# Mutating a minibinder against a bacterial nucleotidyl transferase domain protein

The target is a bacterial polymerase nucleotidyl transferase domain-containing protein, or possibly one domain of it: MPNIQLIIKAIRETLNPKKIILFGSYSRGEQKKDSDIDLAVIRKSPYKLGQRAKVSRYLINVGYDWEISPDIHIFSEKEFNNRLKNNSLFIREIMKGKTVYAV

The starting design is a minibinder of 90 residues: MKKYELVKKKAKATLEALKKKEEYKDVELELKINPKDDTVDITLKGAKDKKTGIIVMDIILDALSDFFEVVGMKGKGKIKKRVRLRNPNQ

In silico complex, binder last:
């Protein structure tokens, strides 16, 4: 099992999220050996260029073991809520996941 | 069609800017359009190590983020992403 707490810390330190949701195969216990960890990151502020790379750089700097990579999907609250209201299939999949951080 | 030309244009421009740095000079980009799925596979090759490949891919995905979202991973070598045009109604 990859170190999800270190991934959560990296996201908190770089993106100032309101909520982080673990979804996809890891949330269902259906992951394969080469599955990424799917995480939705919900922020008050809109997505900005370089945010995904900041998380990855943090993880490299603290020695994260990259055998299993996080796959980070970043949303503003406005974008997330709007897509949820409009029945986005992808957002509905995220909503089936487990909230692993919230403020 | 026009939306996938945006992927090609933006991804290639982003990679060319990155290749000005020595550590990224040998990185190459491969794009495969999947019309049936309405997705594009992005594959990176030539990165000196896994960490470098992850950083380059994240920068490319950040550059595409206004129009596309990551919808899956496929492929050997672990430096492959699949993206789809963002749709606020889906």
């Amino acid at each position: 099992m990859p170190n999800i707490q270190l991934i959560i810390k990296a996201i908190r330190e770089t993106l100032n999220p309101k909520k982080i949701i673990l979804f996809g195969s890891y949330s269902r216990g259906e992951q394969k050996k080469d599955s990424d960890i799917d995480l939705a990151v919900i922020r008050k502020s809109p997505y900005k260029l370089g945010q995904r790379a900041k998380v990855s750089r943090y993880l490299i700097n603290v020695g994260y073991d990259w055998e299993i990579s996080p796959d980070i999907h970043i949303f503003s609250e406005k974008e997330f809520n709007n897509r949820l209201k409009n029945n986005s299939l992808f957002i509905r999949e995220i909503m089936k996941g487990k909230t692993v951080y919230a403020v | 069609m026009k939306k996938y030309e945006l992927v090609k244009k933006k991804a290639k421009a982003t990679l060319e800017a990155l290749k000005k740095k020595e550590e990224y000079k040998d990185v190459e980009l491969e794009l495969k359009i999947n019309p049936k799925d309405d997705t594009v596979d992005i594959t990176l090759k030539g990165a000196k190590d896994k960490k470098t490949g992850i950083i380059v891919m994240d920068i490319i995905l950040d550059a595409l983020s206004d129009f596309f979202e990551v919808v899956g991973m496929k492929g050997k070598g672990k430096i492959k992403k699949r993206v789809r045009l963002r749709n606020p109604n889906q």

The site includes a target helix bearing Arg52, Ala53, Ser56, Arg57 and Ile60, with Trp66 in a loop beyond it. The binder lays its second helix against this surface. Its strands and loops reach the target's acidic Asp36 and Asp71, and a further patch containing Glu79, Arg83, Ser88 and Phe90.

All structures and effects on binding described here are computed rather than measured, and may be mistaken. Each candidate is made from the best design so far and compared with it.

1. The first candidate changes binder methionine 73 to serine. Met73, in the third strand, only grazes target Asp36. The mutation is computed to be strongly favorable and is carried forward. Ser73 rests against Asp36 and hydrogen-bonds to it. Elsewhere, binder Ser65 gains a hydrogen bond to target Arg52, and binder Arg84 comes near the like charge of target Arg83. A short hydroxyl side chain probably suits the Asp36 carboxylate better than a long, nonpolar one.

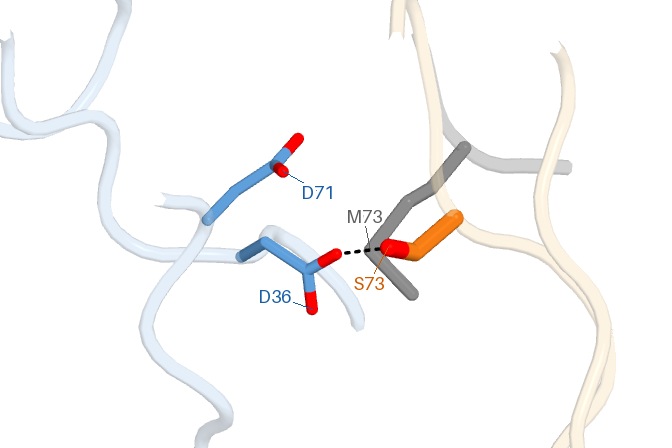
Methionine 73 to serine, with the old side chain in gray, the new one in orange, and target Asp36 and Asp71 in blue. These views use one predicted model apiece and draw its polar contacts as dashes; the description keeps to bonds found in a majority of the models.

2. Two binder mutations come together: aspartate 62 to tyrosine and serine 73 to aspartate. Asp62, in the second helix, forms a salt bridge with target Arg52 and hydrogen-bonds to target Tyr47 and the backbone from Gly50 through Ala53; Ser73 bonds to target Asp36. The pair is computed to be strongly unfavorable, and no reliable bound arrangement emerges. Either change could be responsible, since one removes a well-connected carboxylate and the other would set an acid beside Asp36.

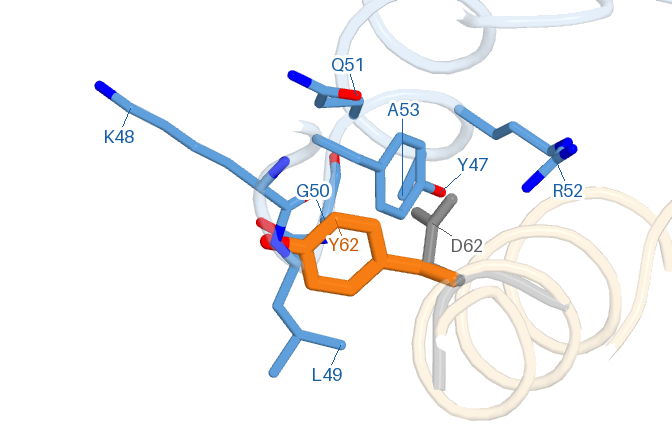
Aspartate 62 to tyrosine, overlaid on the earlier design's pose beside target Tyr47 through Ala53.

3. This candidate changes only binder aspartate 62 to phenylalanine, replacing the partner of target Arg52 and its neighboring backbone. The computed effect is highly unfavorable, and the binder cannot be placed with confidence. Asp62 appears to cap the start of the target helix, where exposed backbone NH groups attract a negative charge. A phenyl ring cannot fill that role.

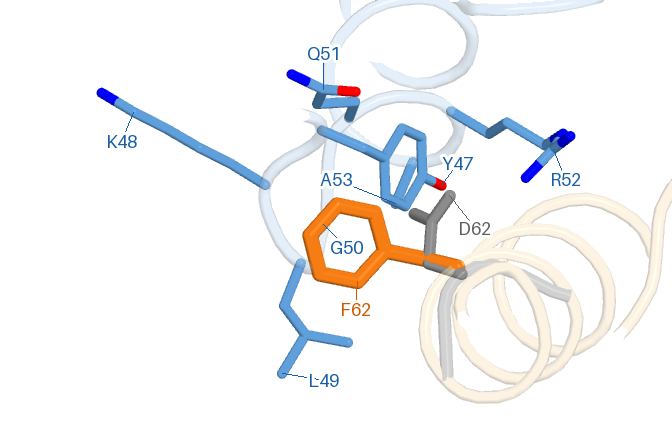
Aspartate 62 to phenylalanine, superimposed on the earlier pose, with target Tyr47 through Ala53.

4. The mutation of binder aspartate 62 to arginine alters the same contacts with target Tyr47 and Gly50 through Ala53. It is computed to be unfavorable by a wide margin, leaving the geometry of the complex uncertain. Polarity alone seems insufficient: arginine would present hydrogen-bond donors to other donors, and a positive charge to target Arg52.

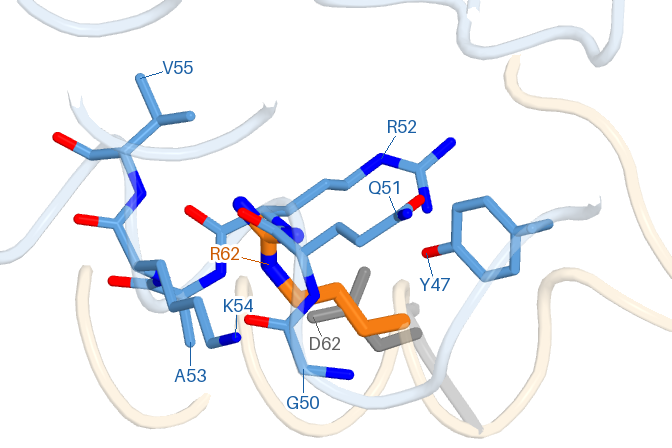
Aspartate 62 to arginine, laid onto the earlier pose near target Tyr47 and Gly50 through Val55.

5. Binder aspartate 62 to valine is combined with glutamine 90 to threonine. Asp62 holds the start of the target helix, while Gln90, at the binder's C terminus, makes backbone hydrogen bonds to target Arg83 and Ser88. Together they are computed to be very unfavorable, with no dependable model of the complex. The effect of Thr90 cannot be separated out, but valine lacks a carboxylate, like the other replacements at position 62, and that is probably explanation enough.

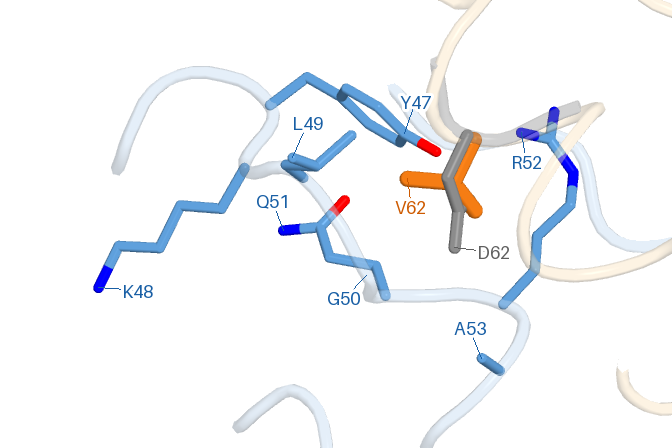
Aspartate 62 to valine, placed on the earlier pose alongside target Tyr47 through Ala53.

6. In the binder's second helix, leucine 61 to lysine replaces a side chain that lies against target Arg52. This candidate is computed to be strongly unfavorable. Lys61 forms a salt bridge with target Asp71, but also holds its positive charge next to Arg52. Binder Ser65 loses its hydrogen bond to that arginine, and binder Asp62 its bond to the target Ala53 backbone. Repulsion and disturbance around Arg52 likely outweigh the new ion pair.

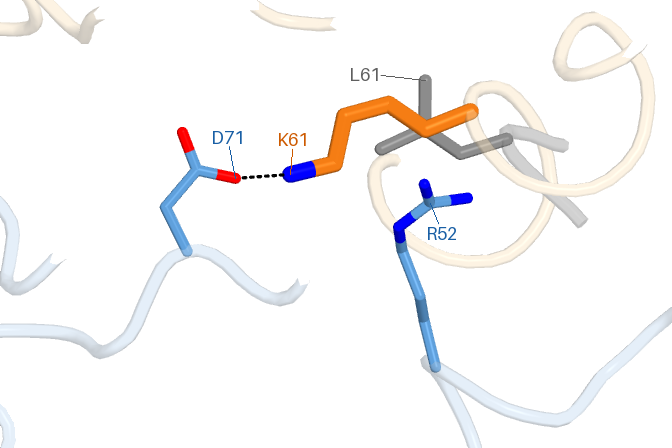
Leucine 61 to lysine, with target Arg52 and Asp71.

7. One helical turn along, binder serine 65 to isoleucine replaces a residue that hydrogen-bonds to target Tyr47 and Arg52. The result is computed to be markedly unfavorable, and no binding mode is predicted with confidence. Isoleucine has no hydroxyl for those bonds, and its branched bulk may crowd the region around binder Asp62.

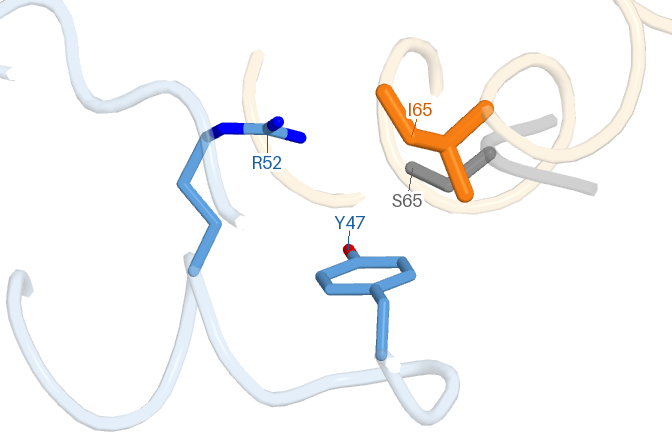
Serine 65 to isoleucine, with target Tyr47 and Arg52.

8. Binder arginine 86 to lysine changes a loop residue that pairs with target Glu79 and sits close to target Arg83. Computed to be favorable, the mutation joins Ser73 in the best design so far. Lys86 keeps the salt bridge to Glu79 without the close approach to Arg83. Its smaller charged group plausibly preserves the attraction while easing the repulsion.

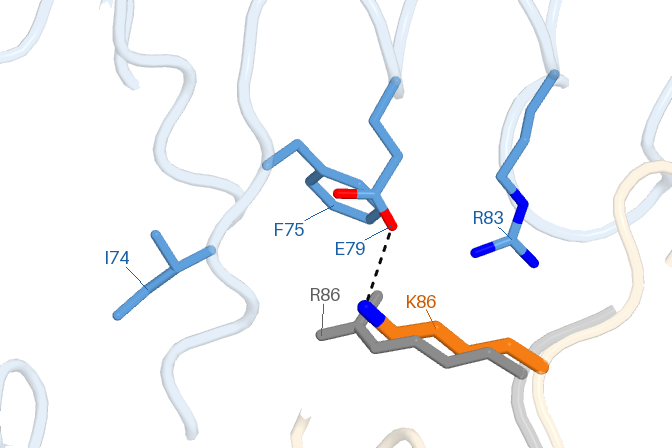
Arginine 86 to lysine, among target Ile74, Phe75, Glu79 and Arg83.

9. The binder's second helix receives aspartate 58 to glutamate and alanine 63 to asparagine. Asp58 contacts target Arg52 and Ala53 and hydrogen-bonds to Ser56; Ala63 just brushes target Leu49. The combination is computed to be strongly unfavorable. Asn63 remains peripheral, whereas Glu58 forms a salt bridge with Arg52 and binder Asp62 loses its own. Binder Lys81 also ends up near Arg52, and binder Glu69 loses contact with target Phe90. The longer acid may draw the arginine away from Asp62, although neither mutation is tested alone.

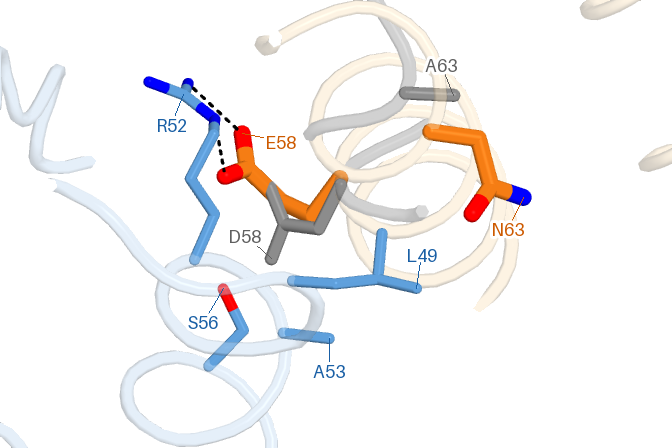
Aspartate 58 to glutamate and alanine 63 to asparagine, with target Leu49, Arg52, Ala53 and Ser56.

10. This candidate carries binder glycine 72 to tyrosine and glutamine 90 to isoleucine. Gly72, in the third strand, has no persistent target contact, and the Gln90 backbone bonds to target Arg83 and Ser88. Their joint effect is computed to be unfavorable. Tyr72 reaches target Phe23, Gly24, Asp38 and Glu93, while Ile90 makes backbone bonds to target Ser88, Leu89 and Phe90. Binder Ser73, however, loses its hydrogen bond to target Asp36, a loss that the added surface may not repay.

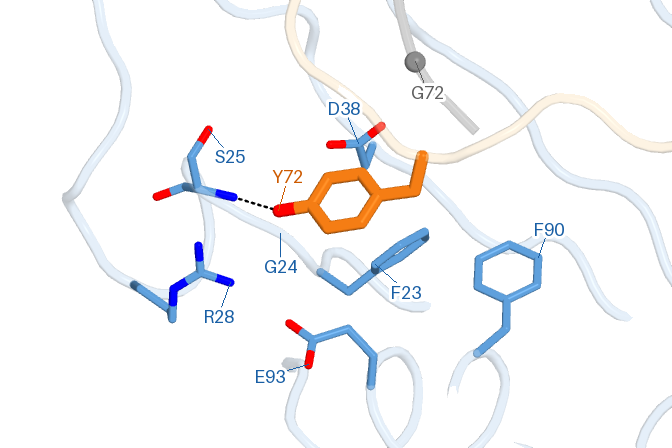
Glycine 72 to tyrosine, with target residues including Phe23, Gly24, Asp38 and Glu93.

11. Binder lysine 51 to histidine accompanies glycine 75 to serine. Lys51, in the second helix, leans on target Ile60, and the loop residue Gly75 has no regular partner on the target. The pair is computed to be favorable, and both mutations are kept. His51 stays on Ile60, and Ser75 adds a hydrogen bond to target Asp36. Binder Ser73 and Lys76 now touch target Asp71 and Asp34, respectively, although binder Asp62 gives up its bonds to target Tyr47 and Gly50. Fuller engagement of the acidic patch is a plausible reason, but the credit cannot be assigned to either mutation.

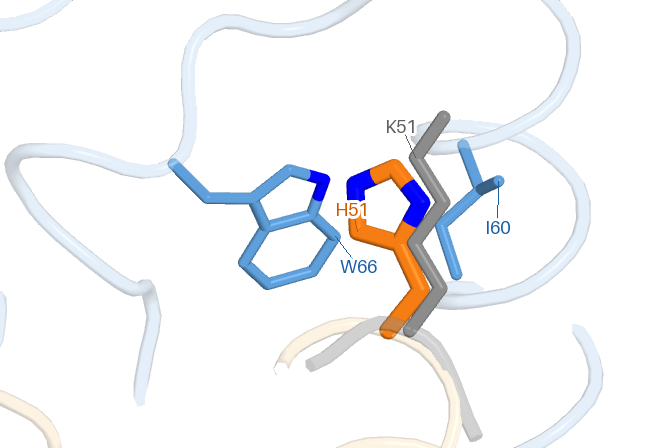
Lysine 51 to histidine, with target Ile60 and Trp66.

12. In the binder's terminal loop, asparagine 89 to valine replaces a residue in faint contact with target Asn86, Asn87 and Ser88. The computed outcome is unfavorable. Val89 makes no lasting contact, the binder's Gln90 backbone loses its bond to Ser88, and binder Ser73 parts from target Asp71. A beta-branched residue may shift the tail out of a useful conformation.

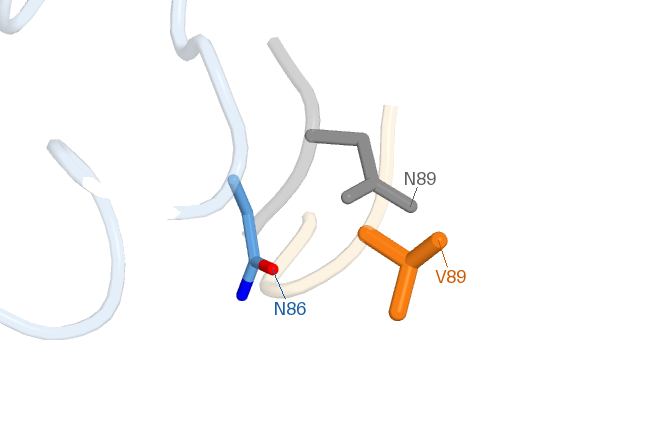
Asparagine 89 to valine, with target Asn86.

13. Binder aspartate 58 to alanine shortens the side chain that touches target Arg52 and Ala53 and bonds to Ser56. The change is computed to be about neutral and is not retained. Ala58 still contacts Arg52 and Ala53 but lacks the hydrogen bond. Meanwhile, binder Ser65 meets target Tyr47, and binder Lys76 pairs with target Glu67. The Ser56 bond therefore seems dispensable, or else readily compensated.

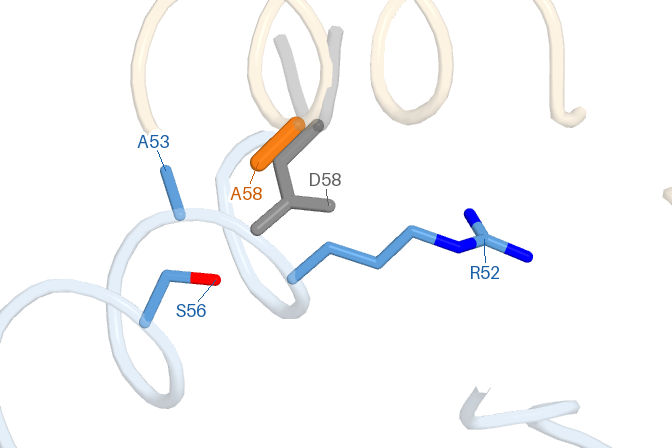
Aspartate 58 to alanine, with target Arg52, Ala53 and Ser56.

14. In the binder's third strand, glutamate 69 to aspartate alters a residue that forms a salt bridge with target Arg83 and rests on Phe90. Little difference is computed, so Glu69 stays. Asp69 keeps both interactions, suggesting that either length of acid can serve. Binder Lys86 replaces Arg84 as the positive charge near target Arg83, perhaps an even exchange.

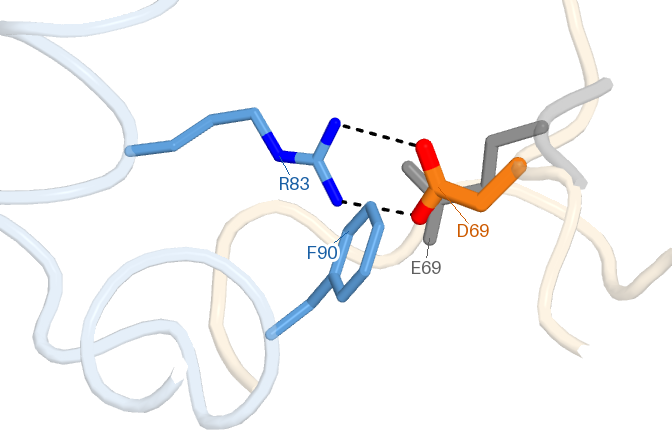
Glutamate 69 to aspartate, with target Arg83 and Phe90.

15. Binder lysine 50 to tyrosine changes a second-helix residue that hydrogen-bonds to the backbone of target Trp66. This candidate is computed to be essentially neutral and is set aside. Tyr50 lies against Trp66 and bonds to target Ser69 instead. The old and new interactions appear to be of similar value.

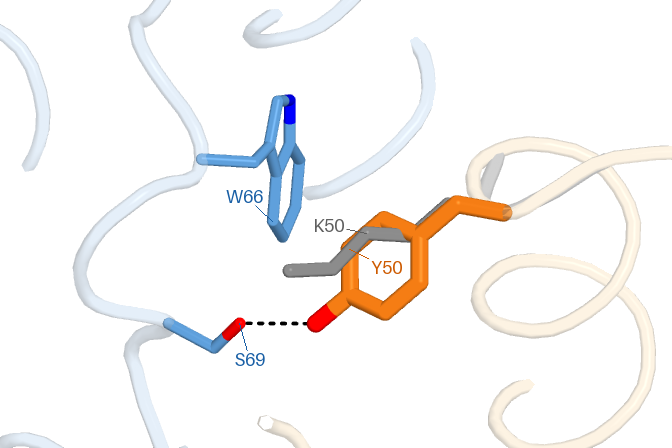
Lysine 50 to tyrosine, with target Trp66 and Ser69.

16. Binder isoleucine 59 to tyrosine is paired with asparagine 87 to aspartate. The helical Ile59 lies at the edge of contact with target Ala53 and Arg57, as does the loop residue Asn87 with target Arg83. The net effect is computed to be neither favorable nor unfavorable, and neither mutation is kept. Tyr59 covers target Leu49, Gly50 and Ala53, while Asp87 gains a salt bridge to Arg83 and a hydrogen bond to target Ser88. Binder Asp62 regains its bond to target Tyr47 but loses the one to Ala53. The contacts do not explain why these additions bring no benefit.

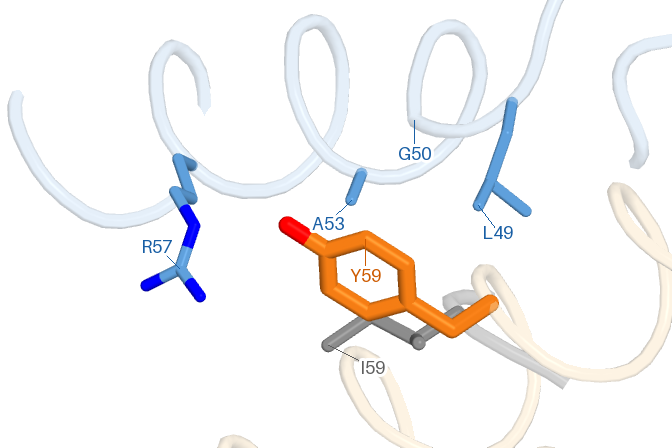
Isoleucine 59 to tyrosine, with target Leu49, Gly50, Ala53 and Arg57.

17. Binder aspartate 58 to alanine returns, now with valine 70 to isoleucine. Asp58 contacts target Arg52, Ala53 and Ser56, while Val70, in the third strand, only skims target Arg52, Asp71, His73 and Phe90. The candidate is computed to be unfavorable. Ile70 presses against Arg52 and His73, and Ala58 again lacks the Ser56 bond. Binder Ser73 and Lys81 gain polar contacts with target Asp71 and Asp36, respectively. Because Ala58 alone is neutral, the penalty probably comes from Ile70 or its combination with Ala58, perhaps through crowding of Arg52.

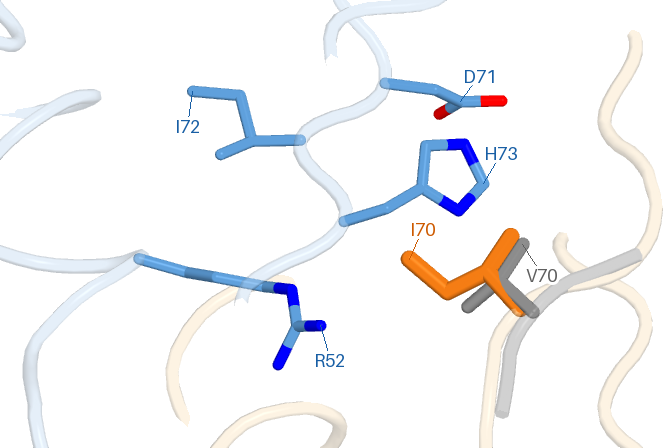
Valine 70 to isoleucine, with target Arg52, Asp71, Ile72 and His73.

18. Binder isoleucine 79 to leucine changes a loop residue with no sustained target contact. Its computed effect is roughly neutral, and Ile79 remains. Leu79 likewise stays clear of the target, although binder Ser73 loses touch with target Asp71. An exchange of similar side chains away from the interface presumably matters little.

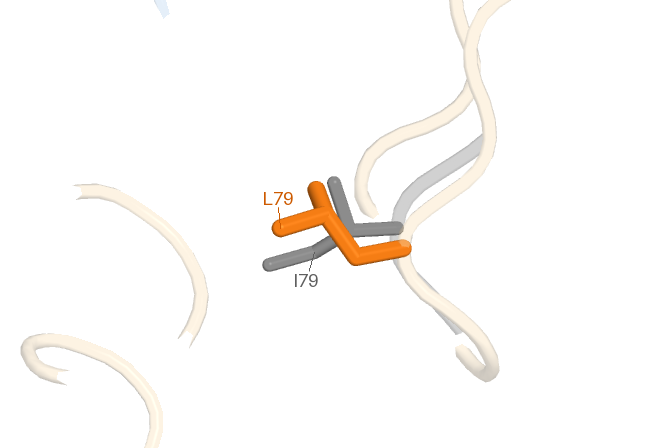
Isoleucine 79 to leucine, with no target residue near enough to be drawn.

19. Binder serine 73 to glutamate comes with lysine 81 to valine. Ser73 bonds to target Asp36 and touches Asp71, with which Lys81, in the fourth strand, forms a salt bridge. These mutations are computed to be unfavorable. Glu73 scarcely meets Asp36, and Val81 has no stable contact. Binder Ser75 loses its bond to Asp36, and target Arg52 loses its salt bridge to binder Asp62 and its hydrogen bond to Ser65, though Asp62 regains bonds to target Tyr47 and Gly50. Adding an acid and removing a base likely both suit the acidic patch poorly, but their separate effects are unknown.

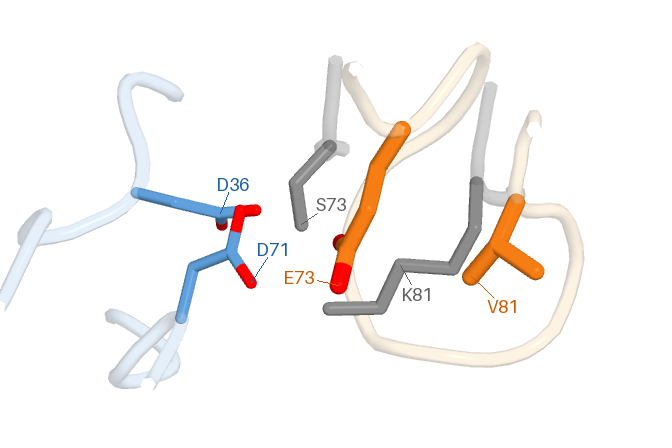
Serine 73 to glutamate and lysine 81 to valine, with target Asp36 and Asp71.

The best design overall is candidate 11, which carries lysine 51 to histidine, methionine 73 to serine, glycine 75 to serine and arginine 86 to lysine. It is computed to be far more favorable than the starting design, and its interface is predicted with confidence.

Its sequence is: MKKYELVKKKAKATLEALKKKEEYKDVELELKINPKDDTVDITLKGAKDKHTGIIVMDIILDALSDFFEVVGSKSKGKIKKRVRLKNPNQ

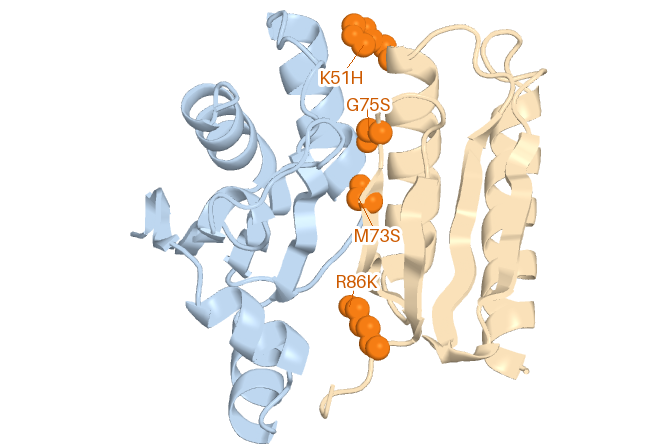
The whole final complex, with the target in pale blue, the binder in pale orange, and side chains that differ from the start as orange spheres.

Against this target, the predictions favor above all an aspartate at binder position 62, where it can cap the target helix and pair with target Arg52. Around that arginine they favor a nonpolar leucine at binder position 61 and a small hydroxyl at 65. Farther along the binder helix, His51 and Ile55 cover target Ile60, and Ile54 covers target Trp66, although neither isoleucine is varied. Binder position 50 tolerates tyrosine, and position 58 tolerates alanine.

Opposite target Asp36 and Asp71, the predictions favor serine at binder position 73, with Ser75 and Lys81 supported less directly by paired mutations. Either acid at binder position 69 can meet target Arg83, and lysine is preferred to arginine at position 86, facing target Glu79.

The predictions argue against replacing the binder's Asp62 carboxylate, adding positive charge at 61, or placing a branched nonpolar residue at 65 or 89. Paired mutations also cast doubt on larger side chains at binder positions 58, 70 and 72, and on an acid at 73. New contacts bring no assured gain in predicted binding, particularly when they disturb the polar interactions around target Arg52 and Asp36.